The antibody fragment followed here covers a mixed surface: a methionine-rich helix, a proline-rich loop, a short helical turn bearing a lysine, and phenylalanines on nearby strands. This patch belongs to a protein annotated as RNA signal recognition particle 4.5S RNA.

Target sequence: MSYIDGFVIAVPTANKQKFIEHARHFDSLFIELGATRVIEAWGDDVPDGKVTDFSRAVQATAEETVAFSWVEWPDKATRHAGMKKMMEDPRMDPSTPGNPPMPFDGKRMIFGGFEPVVEVTA

Starting design: VH: QVQLQQWGAGLLKPSETLSLTCAVYGGTINNLFWSWIRQPPGKGLEWIGEIDEYGSTNYNPSLKSRVTMSVDTSKNQFSLKVSSVTAADTAVYFCARYGLMLQVLDVWGKGTTVTVSS VL: QSVLTQPPSASGTPGQRVSISCSGSSSNIGSQYVWWYQQLPGTAPKLLIFQYEIRPSGVPDRFSGSKSGTSASLAISGLRSEDEADYYCAAWDSSALTIVFGTGTKVTVL

Structure prediction before any mutation:
Amino acid sequence: MSYIDGFVIAVPTANKQKFIEHARHFDSLFIELGATRVIEAWGDDVPDGKVTDFSRAVQATAEETVAFSWVEWPDKATRHAGMKKMMEDPRMDPSTPGNPPMPFDGKRMIFGGFEPVVEVTA
Amino acid sequence: QVQLQQWGAGLLKPSETLSLTCAVYGGTINNLFWSWIRQPPGKGLEWIGEIDEYGSTNYNPSLKSRVTMSVDTSKNQFSLKVSSVTAADTAVYFCARYGLMLQVLDVWGKGTTVTVSS
Amino acid sequence: QSVLTQPPSASGTPGQRVSISCSGSSSNIGSQYVWWYQQLPGTAPKLLIFQYEIRPSGVPDRFSGSKSGTSASLAISGLRSEDEADYYCAAWDSSALTIVFGTGTKVTVL
């Protein structure tokens, strides 16, 4: 039974390349911690809604692009073990010298853990 | 492994300004929030506020009018000032690191005892 | 001023199980991660539990955390004399825009 950590991020559009570099650095480490897949998706065709939308969810400005990202885990137990390792691994610690700086306002990032309730494959 | 070392004057008179500094070793100040917490004698923990590497702050509303925090990224340090102190500000003051994704104060300084004479 | 409510004390004999409650609200425990600290006299708080139930390395598995609704709980099984300390829960409060701590529980080993 898989498990997902999801993210919505307002990223300055000018920082797209910095975002990709930051993601490559940290996302490979998630795989080492037991994740099965990490996706970082850059907003391409993201419309405004009448009531709400991706941009409003993260207070994205006209100069920002919304990224939609997630980490897939094989199960919740593996995700919990990964969180324990993340707490203790200096490579996952953003304060470690040499780690790339966060190219977006982390205070506006939203995220959470999700249990899949419907899964359909081709 | 990140360690926090803190210092500042420990004995103050009423109306003086409390000033404490916290230095970050074994890591950089960037990418995270940095907090000050205090604990009066025999009492619980009270969060004072936080600051990031850009100087953006969030303060406990009960203290906001008297609190100023600052950051010096070139020295890997952040600081607390509390103006117009009284005996009620007597406490052990801790600095601590807050992780955005883990949402926890995970690394703490050893504490600085501040006494305000009556 | 938001606080999380804990019993002021708890006690047990060695080997017993002790539980510490932490009562909050929808703006903190009900919607935010909860973490727990152990504080020995004269020291800084030490992280015992984060994200409700996850233990850092070096924390014995006799410490466990849980959450239900707007309340959280820390349990110490197999109580030992070295567990005599103050214990605090904590969470972010989205209404007050502050970190809030529990009122603290002194655990005594009899």
């Amino acid at each position: 039974m898989s498990y997902i950590d999801g993210f919505v991020i307002a990223v300055p559009t000018a920082n797209k390349q910095k975002f990709i570099e930051h993601a490559r650095h940290f996302d490979s480490l998630f795989i080492e911690l037991g994740a099965t897949r990490v996706i970082e998706a850059w907003g391409d065709d993201v419309p405004d809604g009448k009531v709400t939308d991706f941009s409003r969810a993260v207070q994205a400005t006209a100069e920002e692009t919304v990224a939609f990202s997630w980490v897939e885990w094989p199960d919740k137990a593996t995700r919990h073990a990964g969180m324990k390792k993340m707490m203790e691994d200096p490579r996952m610690d953003p304060s470690t010298p040499g780690n790339p700086p966060m190219p977006f306002d982390g205070k506006r990032m939203i995220f959470g853990g999700f249990e899949p309730v419907v899964e359909v494959t081709a | 492994q990140v360690q926090l070392q803190q210092w500042g004057a420990g004995l103050l008179k009423p109306s003086e300004t409390l000033s404490l500094t916290c230095a970050v070793y074994g890591g950089t100040i960037n990418n995270l929030f940095w907090s000050w917490i205090r604990q009066p004698p025999g009492k619980g923990l009270e969060w004072i506020g936080e600051i990031d590497e850009y100087g953006s702050t969030n303060y406990n509303p009960s203290l906001k009018s008297r609190v100023t925090m600052s950051v010096d990224t070139s020295k890997n340090q952040f600081s607390l000032k509390v103006s117009s102190v009284t005996a009620a500000d007597t406490a052990v003051y801790f600095c601590a690191r807050y992780g955005l994704m883990l949402q926890v104060l995970d690394v703490w300084g050893k504490g600085t005892t501040v006494t305000v004479s009556s | 001023q938001s606080v999380l409510t804990q019993p002021p004390s708890a006690s047990g004999t060695p080997g017993q199980r002790v539980s510490i409650s932490c009562s909050g609200s929808s703006s903190n425990i009900g919607s935010q991660y909860v973490w727990w600290y152990q504080q020995l006299p004269g020291t800084a708080p030490k992280l015992l539990i984060f994200q409700y139930e996850i233990r850092p390395s070096g924390v014995p598995d006799r410490f466990s955390g849980s959450k239900s609704g707007t309340s959280a709980s820390l349990a110490i099984s197999g109580l030992r004399s070295e567990d005599e300390a103050d214990y605090y829960c904590a969470a972010w409060d989205s209404s007050a825009l502050t970190i809030v701590f529990g009122t603290g529980t002194k655990v005594t080993v009899l």

All structures and outcomes here are computed predictions, with no affinity measurements behind them. Binder residues are marked HC (heavy chain) or LC (light chain), and unmarked residues are the target's. Numbering is sequential along each chain. Each candidate is built on, and compared with, the incumbent, the best design so far.

## Candidate 1

Problem: HC Phe33 rests against Lys107, and HC Leu100 against Gly106. Is predicted binding preserved with HC F33Q and HC L100I?

Solution: Yes, essentially preserved, and the starting design stays the incumbent. Both new residues keep the same partners, suggesting some tolerance at these positions.

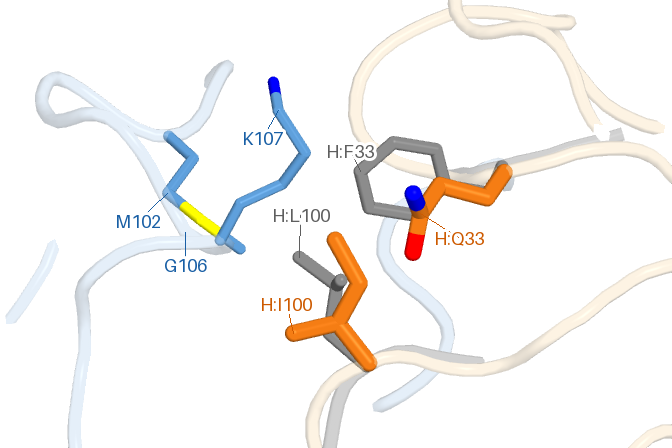
HC L100I and HC F33Q, with old side chains gray, new ones orange, and target Met102, Gly106 and Lys107 blue. These views use one predicted model apiece and draw its polar contacts as dashes; the text follows the consensus of the predictions, so the two can differ.

## Candidate 2

Problem: HC Gly27 grazes Ser95 and Pro97, while framework residue LC Phe50 lies against Met83 and Met87. Does HC G27D with LC F50P outperform the incumbent at predicted binding?

Solution: No, it underperforms badly, and no reliable pose emerges. Aspartate may crowd the target loop, or proline may leave the methionines uncovered.

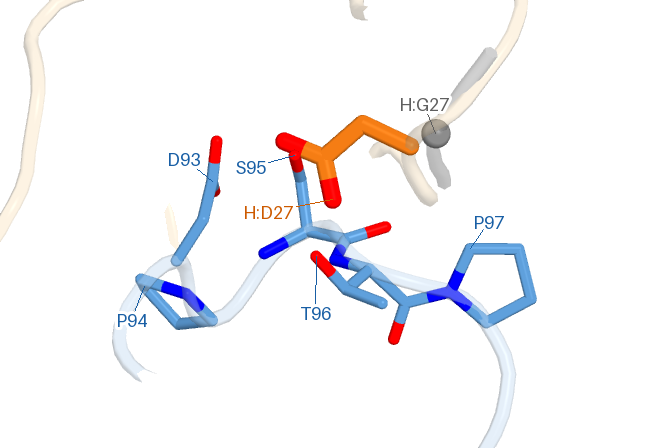
HC G27D, overlaid on the earlier pose, beside the target loop from Asp93 to Pro97.

## Candidate 3

Problem: Neither HC Glu53 nor HC Gly99 makes lasting contact with the target. Is the variant with HC E53Q and HC G99N predicted to bind more strongly?

Solution: Yes, it appears to, and it becomes the incumbent. Neither new residue engages the target steadily. Elsewhere, HC Thr28 trades packing against Ser95 for a hydrogen bond to its backbone. These contacts don't clearly explain the gain.

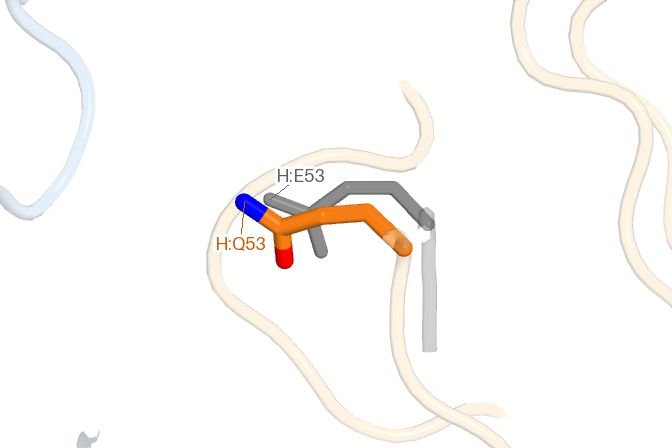
HC E53Q, with no target residue near enough to draw.

## Candidate 4

Problem: HC Thr28 hydrogen-bonds to the Ser95 backbone, and LC Ile54 nestles against His80, Met83 and Lys84. Is predicted binding preserved with HC T28N and LC I54M?

Solution: No, it's reduced. HC Asn28 keeps the bonds and adds packing, but LC Met54 loses Lys84, and LC Gln51 loses a hydrogen bond to Arg79. Flexible methionine may fit this helix less well than branched isoleucine.

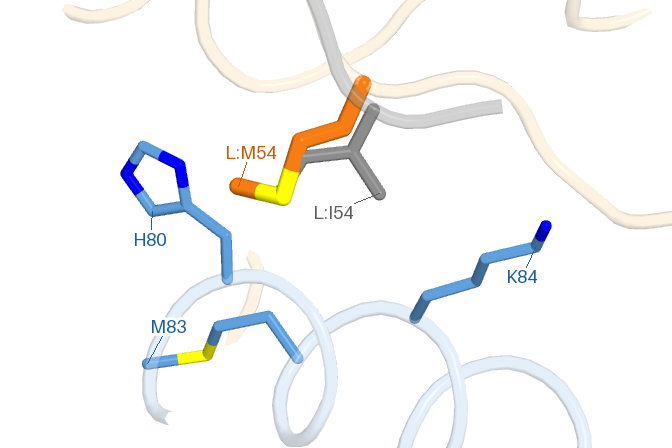
LC I54M beside target His80, Met83 and Lys84.

## Candidate 5

Problem: HC Thr28 bonds to Ser95, while HC Asn31 touches Pro94 and Pro101 and hydrogen-bonds to the Met102 backbone. Does HC T28S with HC N31D outperform the incumbent at predicted binding?

Solution: No, they perform alike. HC Ser28 keeps the backbone-to-backbone bond with Ser95, and HC Asp31 loses the prolines but still bonds to Met102. Those surviving bonds may suffice.

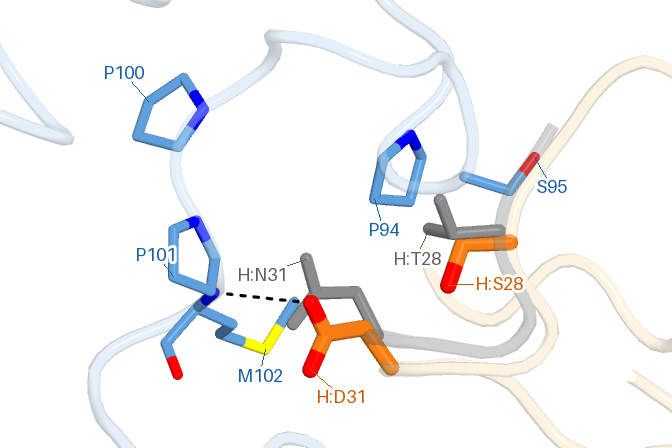
HC N31D and HC T28S near target Pro94, Ser95, Pro101 and Met102.

## Candidate 6

Problem: HC Tyr54 has no stable target partner, while LC Glu53 touches and hydrogen-bonds to His80. Are HC Y54L and LC E53D predicted to strengthen binding?

Solution: No, it appears comparable. HC Leu54 stays unengaged, and the shorter LC Asp53 only just reaches His80, so that hydrogen bond seems dispensable.

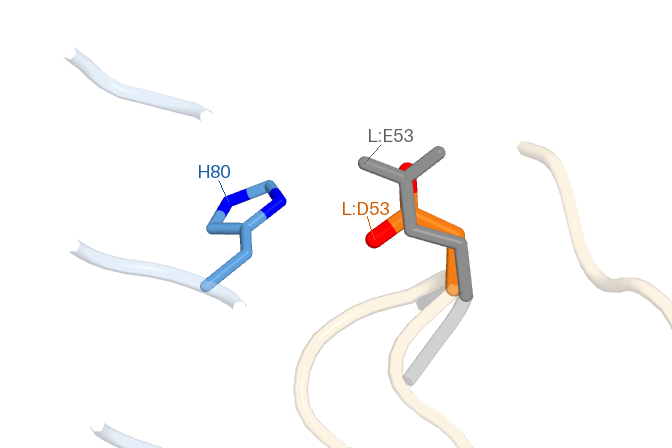
LC E53D beside target His80.

## Candidate 7

Problem: HC Leu32 leans on Pro94 and Ser95, and HC Tyr98 lacks a consistent target contact. Is predicted binding preserved with HC L32M and HC Y98F?

Solution: Yes, essentially preserved, so Candidate 3 remains the incumbent. HC Met32 holds Pro94 alone, and HC Phe98 gains no partner. Hydrophobic cover for the proline may be enough.

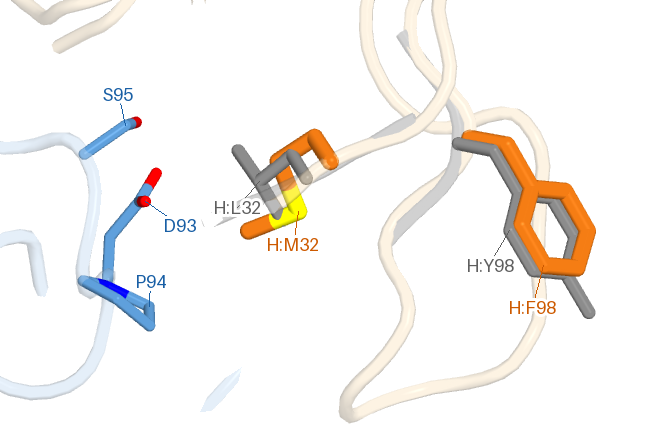
HC L32M and HC Y98F with target Asp93, Pro94 and Ser95.

## Candidate 8

Problem: HC Gly27 skims Ser95 and Pro97, and HC Asp106 sits against Met87. Does HC G27E with HC D106I outperform the incumbent at predicted binding?

Solution: No, it underperforms by a wide margin and cannot be placed with confidence. An acid may be unwelcome near Asp93, though isoleucine could also disturb the base of the binder's CDR-H3 loop.

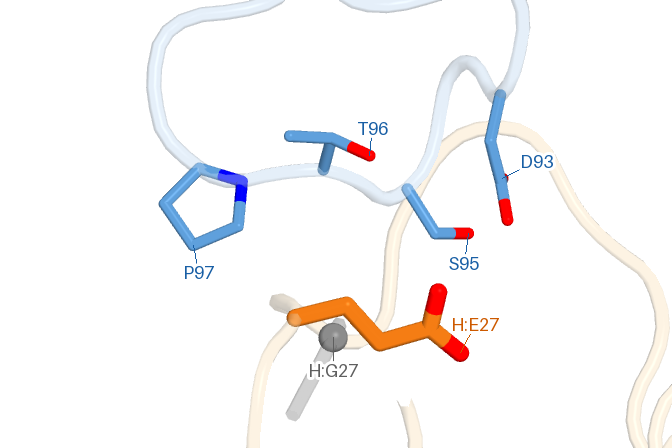
HC G27E near target Asp93, Ser95, Thr96 and Pro97.

## Candidate 9

Problem: LC Phe50 covers Met83 and Met87, and LC Ile54 meets His80, Met83 and Lys84. Is the variant with LC F50L and LC I54T predicted to bind more strongly?

Solution: No, it appears to bind far more weakly, with no dependable pose. Both mutations remove hydrophobic surface facing Met83, which plausibly loosens the fit, but their effects can't be separated.

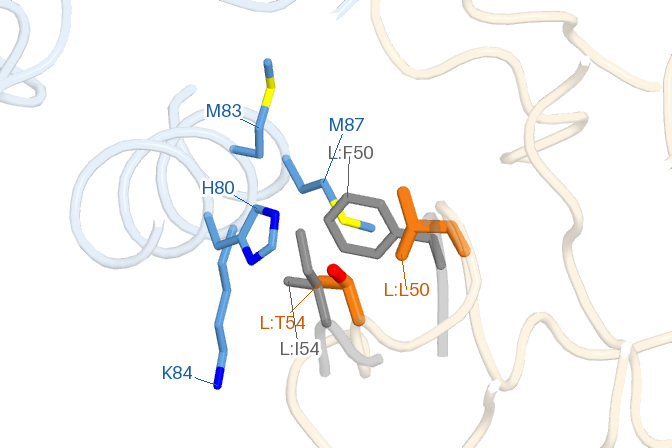
LC I54T and LC F50L with target His80, Met83, Lys84 and Met87.

## Candidate 10

Problem: HC Phe33 contacts Lys107, while HC Trp34 has no regular target partner. Is predicted binding preserved with HC F33L and HC W34Y?

Solution: Preserved and improved, and both mutations carry forward. HC Leu33 still meets Lys107, and HC Tyr34 remains unengaged, so the contacts leave the gain unexplained. Leucine might suit the lysine's hydrocarbon stem, or tyrosine might adjust the binder's CDR-H1 loop.

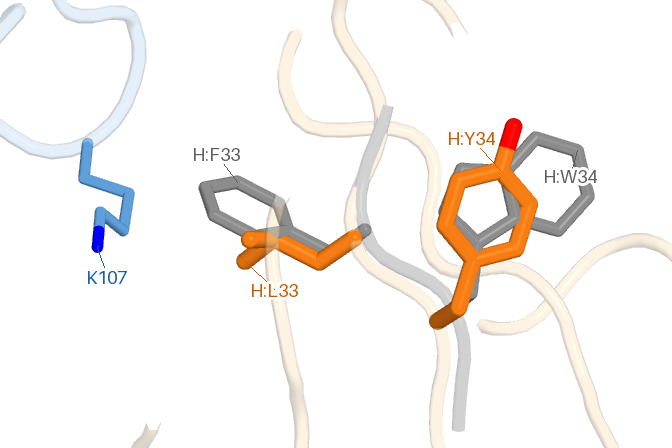
HC F33L and HC W34Y with target Lys107.

## Candidate 11

Problem: HC Asp52 forms a salt bridge with Lys107, and HC Leu100 lies against Gly106 and Lys107. Does HC D52Q with HC L100W outperform the incumbent at predicted binding?

Solution: No, it underperforms. Neutral HC Gln52 loses the bridge, and bulky HC Trp100 instead meets His22, Met102, Phe104 and Met109. CDR-H1 gains contacts, but HC Met101 leaves Phe7 and LC Ser57 loses its backbone bond to Glu88. The additions apparently don't repay the losses.

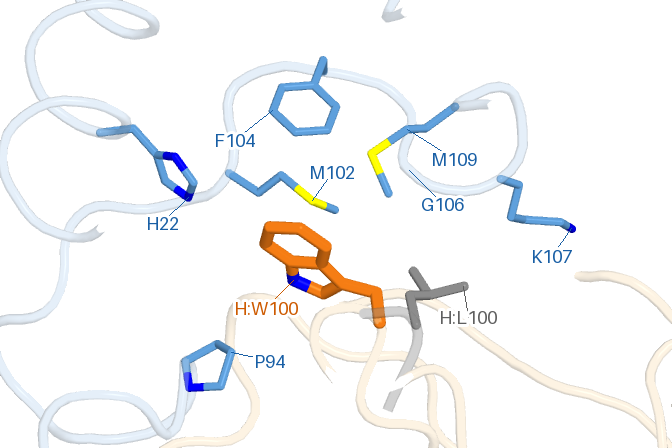
HC L100W among target His22, Met102, Phe104, Gly106, Lys107 and Met109.

## Candidate 12

Problem: HC Gly27 brushes Ser95 and Pro97, and HC Ser56 just reaches Lys107. Are HC G27E and HC S56N predicted to strengthen binding?

Solution: No, it appears far weaker. HC Glu27 touches Ser95 but brings its negative charge close to Asp93. HC Arg97 loses its hydrogen bond to Ser95 and HC Asn56 has no steady partner, although HC Asp106 picks up Met87. Charge repulsion would fit all the acidic substitutions at HC position 27, as would a need for glycine's size or flexibility.

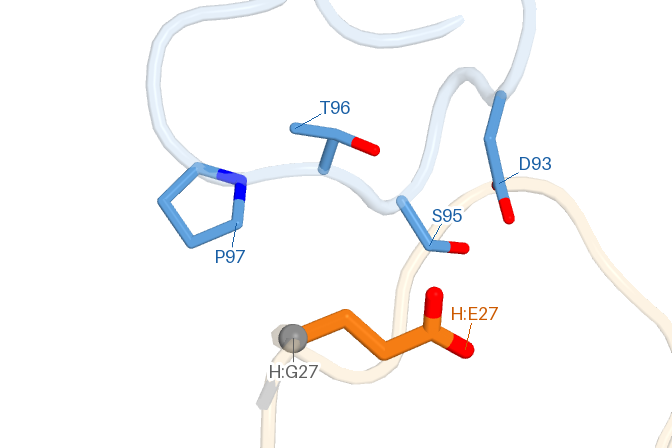
HC G27E beside target Asp93, Ser95, Thr96 and Pro97.

## Candidate 13

Problem: LC Glu53 rests on His80, and LC Ile54 on His80, Met83 and Lys84. Is predicted binding preserved with LC E53P and LC I54L?

Solution: No, it's reduced. LC Leu54 keeps the same partners, but LC Pro53 hardly meets His80, and LC Arg55 now sits near the similarly positive Lys84. Proline may reshape this binder loop while removing a balancing negative charge.

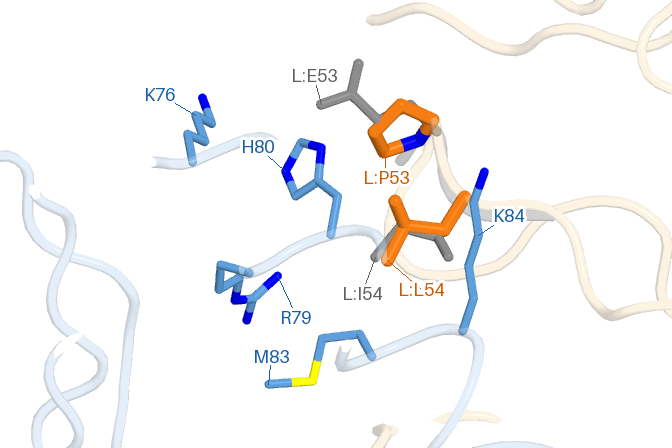
LC I54L and LC E53P with target Arg79, His80, Met83 and Lys84.

## Candidate 14

Problem: HC Asn31 touches Met102 and hydrogen-bonds to its backbone, while HC Met101 contacts Phe7. Does HC N31D with HC M101L outperform the incumbent at predicted binding?

Solution: Yes, it outperforms and takes over. HC Leu101 reaches Met86 and Phe111 as well as Phe7. HC Asp31 adds Pro101 and HC Leu32 regains Ser95, though LC Ser57 loses its backbone bond to Glu88. Fuller hydrophobic packing is a likely reason, since HC N31D brings no evident gain in Candidate 5, but neither mutation is tested alone.

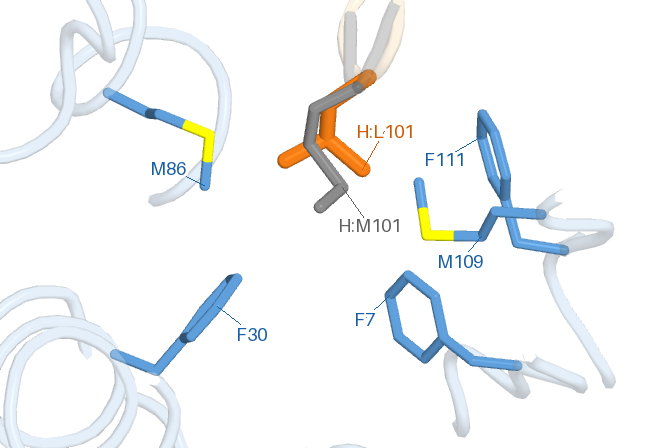
HC M101L among target Phe7, Phe30, Met86, Met109 and Phe111.

## Candidate 15

Problem: HC Asp31 touches Pro101 and Met102 and bonds to the latter's backbone, while HC Asp52 pairs with Lys107. Is the variant with HC D31Q and HC D52E predicted to bind more strongly?

Solution: No, it appears to bind more weakly. HC Gln31 retains only its packing against Met102, HC Glu52 loses the salt bridge despite keeping the charge, and HC Leu32 slips off Ser95. Both new side chains may be too long to place their polar groups well.

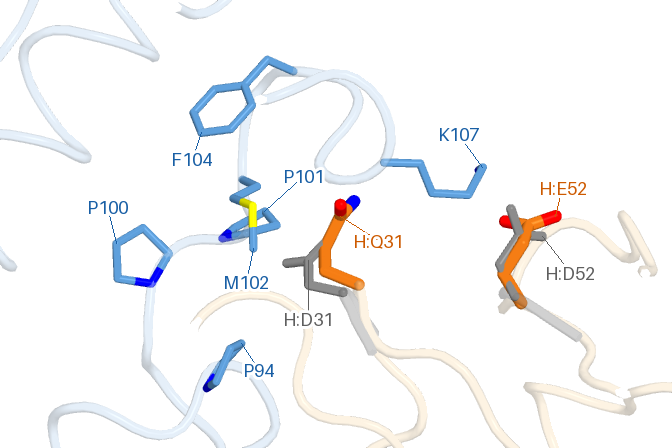
HC D31Q and HC D52E near target Pro101, Met102 and Lys107.

## What the predictions favor

Candidate 14 is the best design overall, with predicted binding far better than the start. It carries HC N31D, F33L, W34Y, E53Q, G99N and M101L, and its LC is unchanged.

Final design: VH: QVQLQQWGAGLLKPSETLSLTCAVYGGTINDLLYSWIRQPPGKGLEWIGEIDQYGSTNYNPSLKSRVTMSVDTSKNQFSLKVSSVTAADTAVYFCARYNLLLQVLDVWGKGTTVTVSS VL: QSVLTQPPSASGTPGQRVSISCSGSSSNIGSQYVWWYQQLPGTAPKLLIFQYEIRPSGVPDRFSGSKSGTSASLAISGLRSEDEADYYCAAWDSSALTIVFGTGTKVTVL

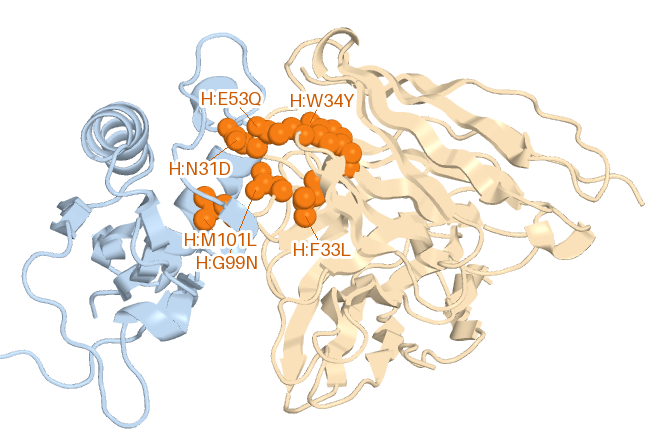
The final complex, with the target pale blue, the binder pale orange, and side chains that differ from the start as orange spheres.

Because every mutation comes paired with another, preferences at single positions are inferences. The predictions favor hydrophobic cover for the target's helix and strands: leucines at HC 101 and HC 102 spanning Phe7, Met86, Met87 and Phe111, with LC Leu47, aromatic LC Phe50 and branched LC Ile54 along the helix.

Around that core, they favor well-placed polar groups. Short HC Asp52 pairs with Lys107, flanked by leucines at HC 33 and HC 100. HC Asp31 and HC Thr28 bond to the target loop's backbone, and HC Arg97, never varied, pairs with Asp93.

They disfavor replacing HC Gly27 with an acid, and giving up the ring at LC 50, changes that accompany the largest predicted losses. Longer side chains at HC 31 and HC 52, tryptophan at HC 100, proline at LC 53 and substitutes for LC Ile54 also appear only in candidates predicted to bind more weakly.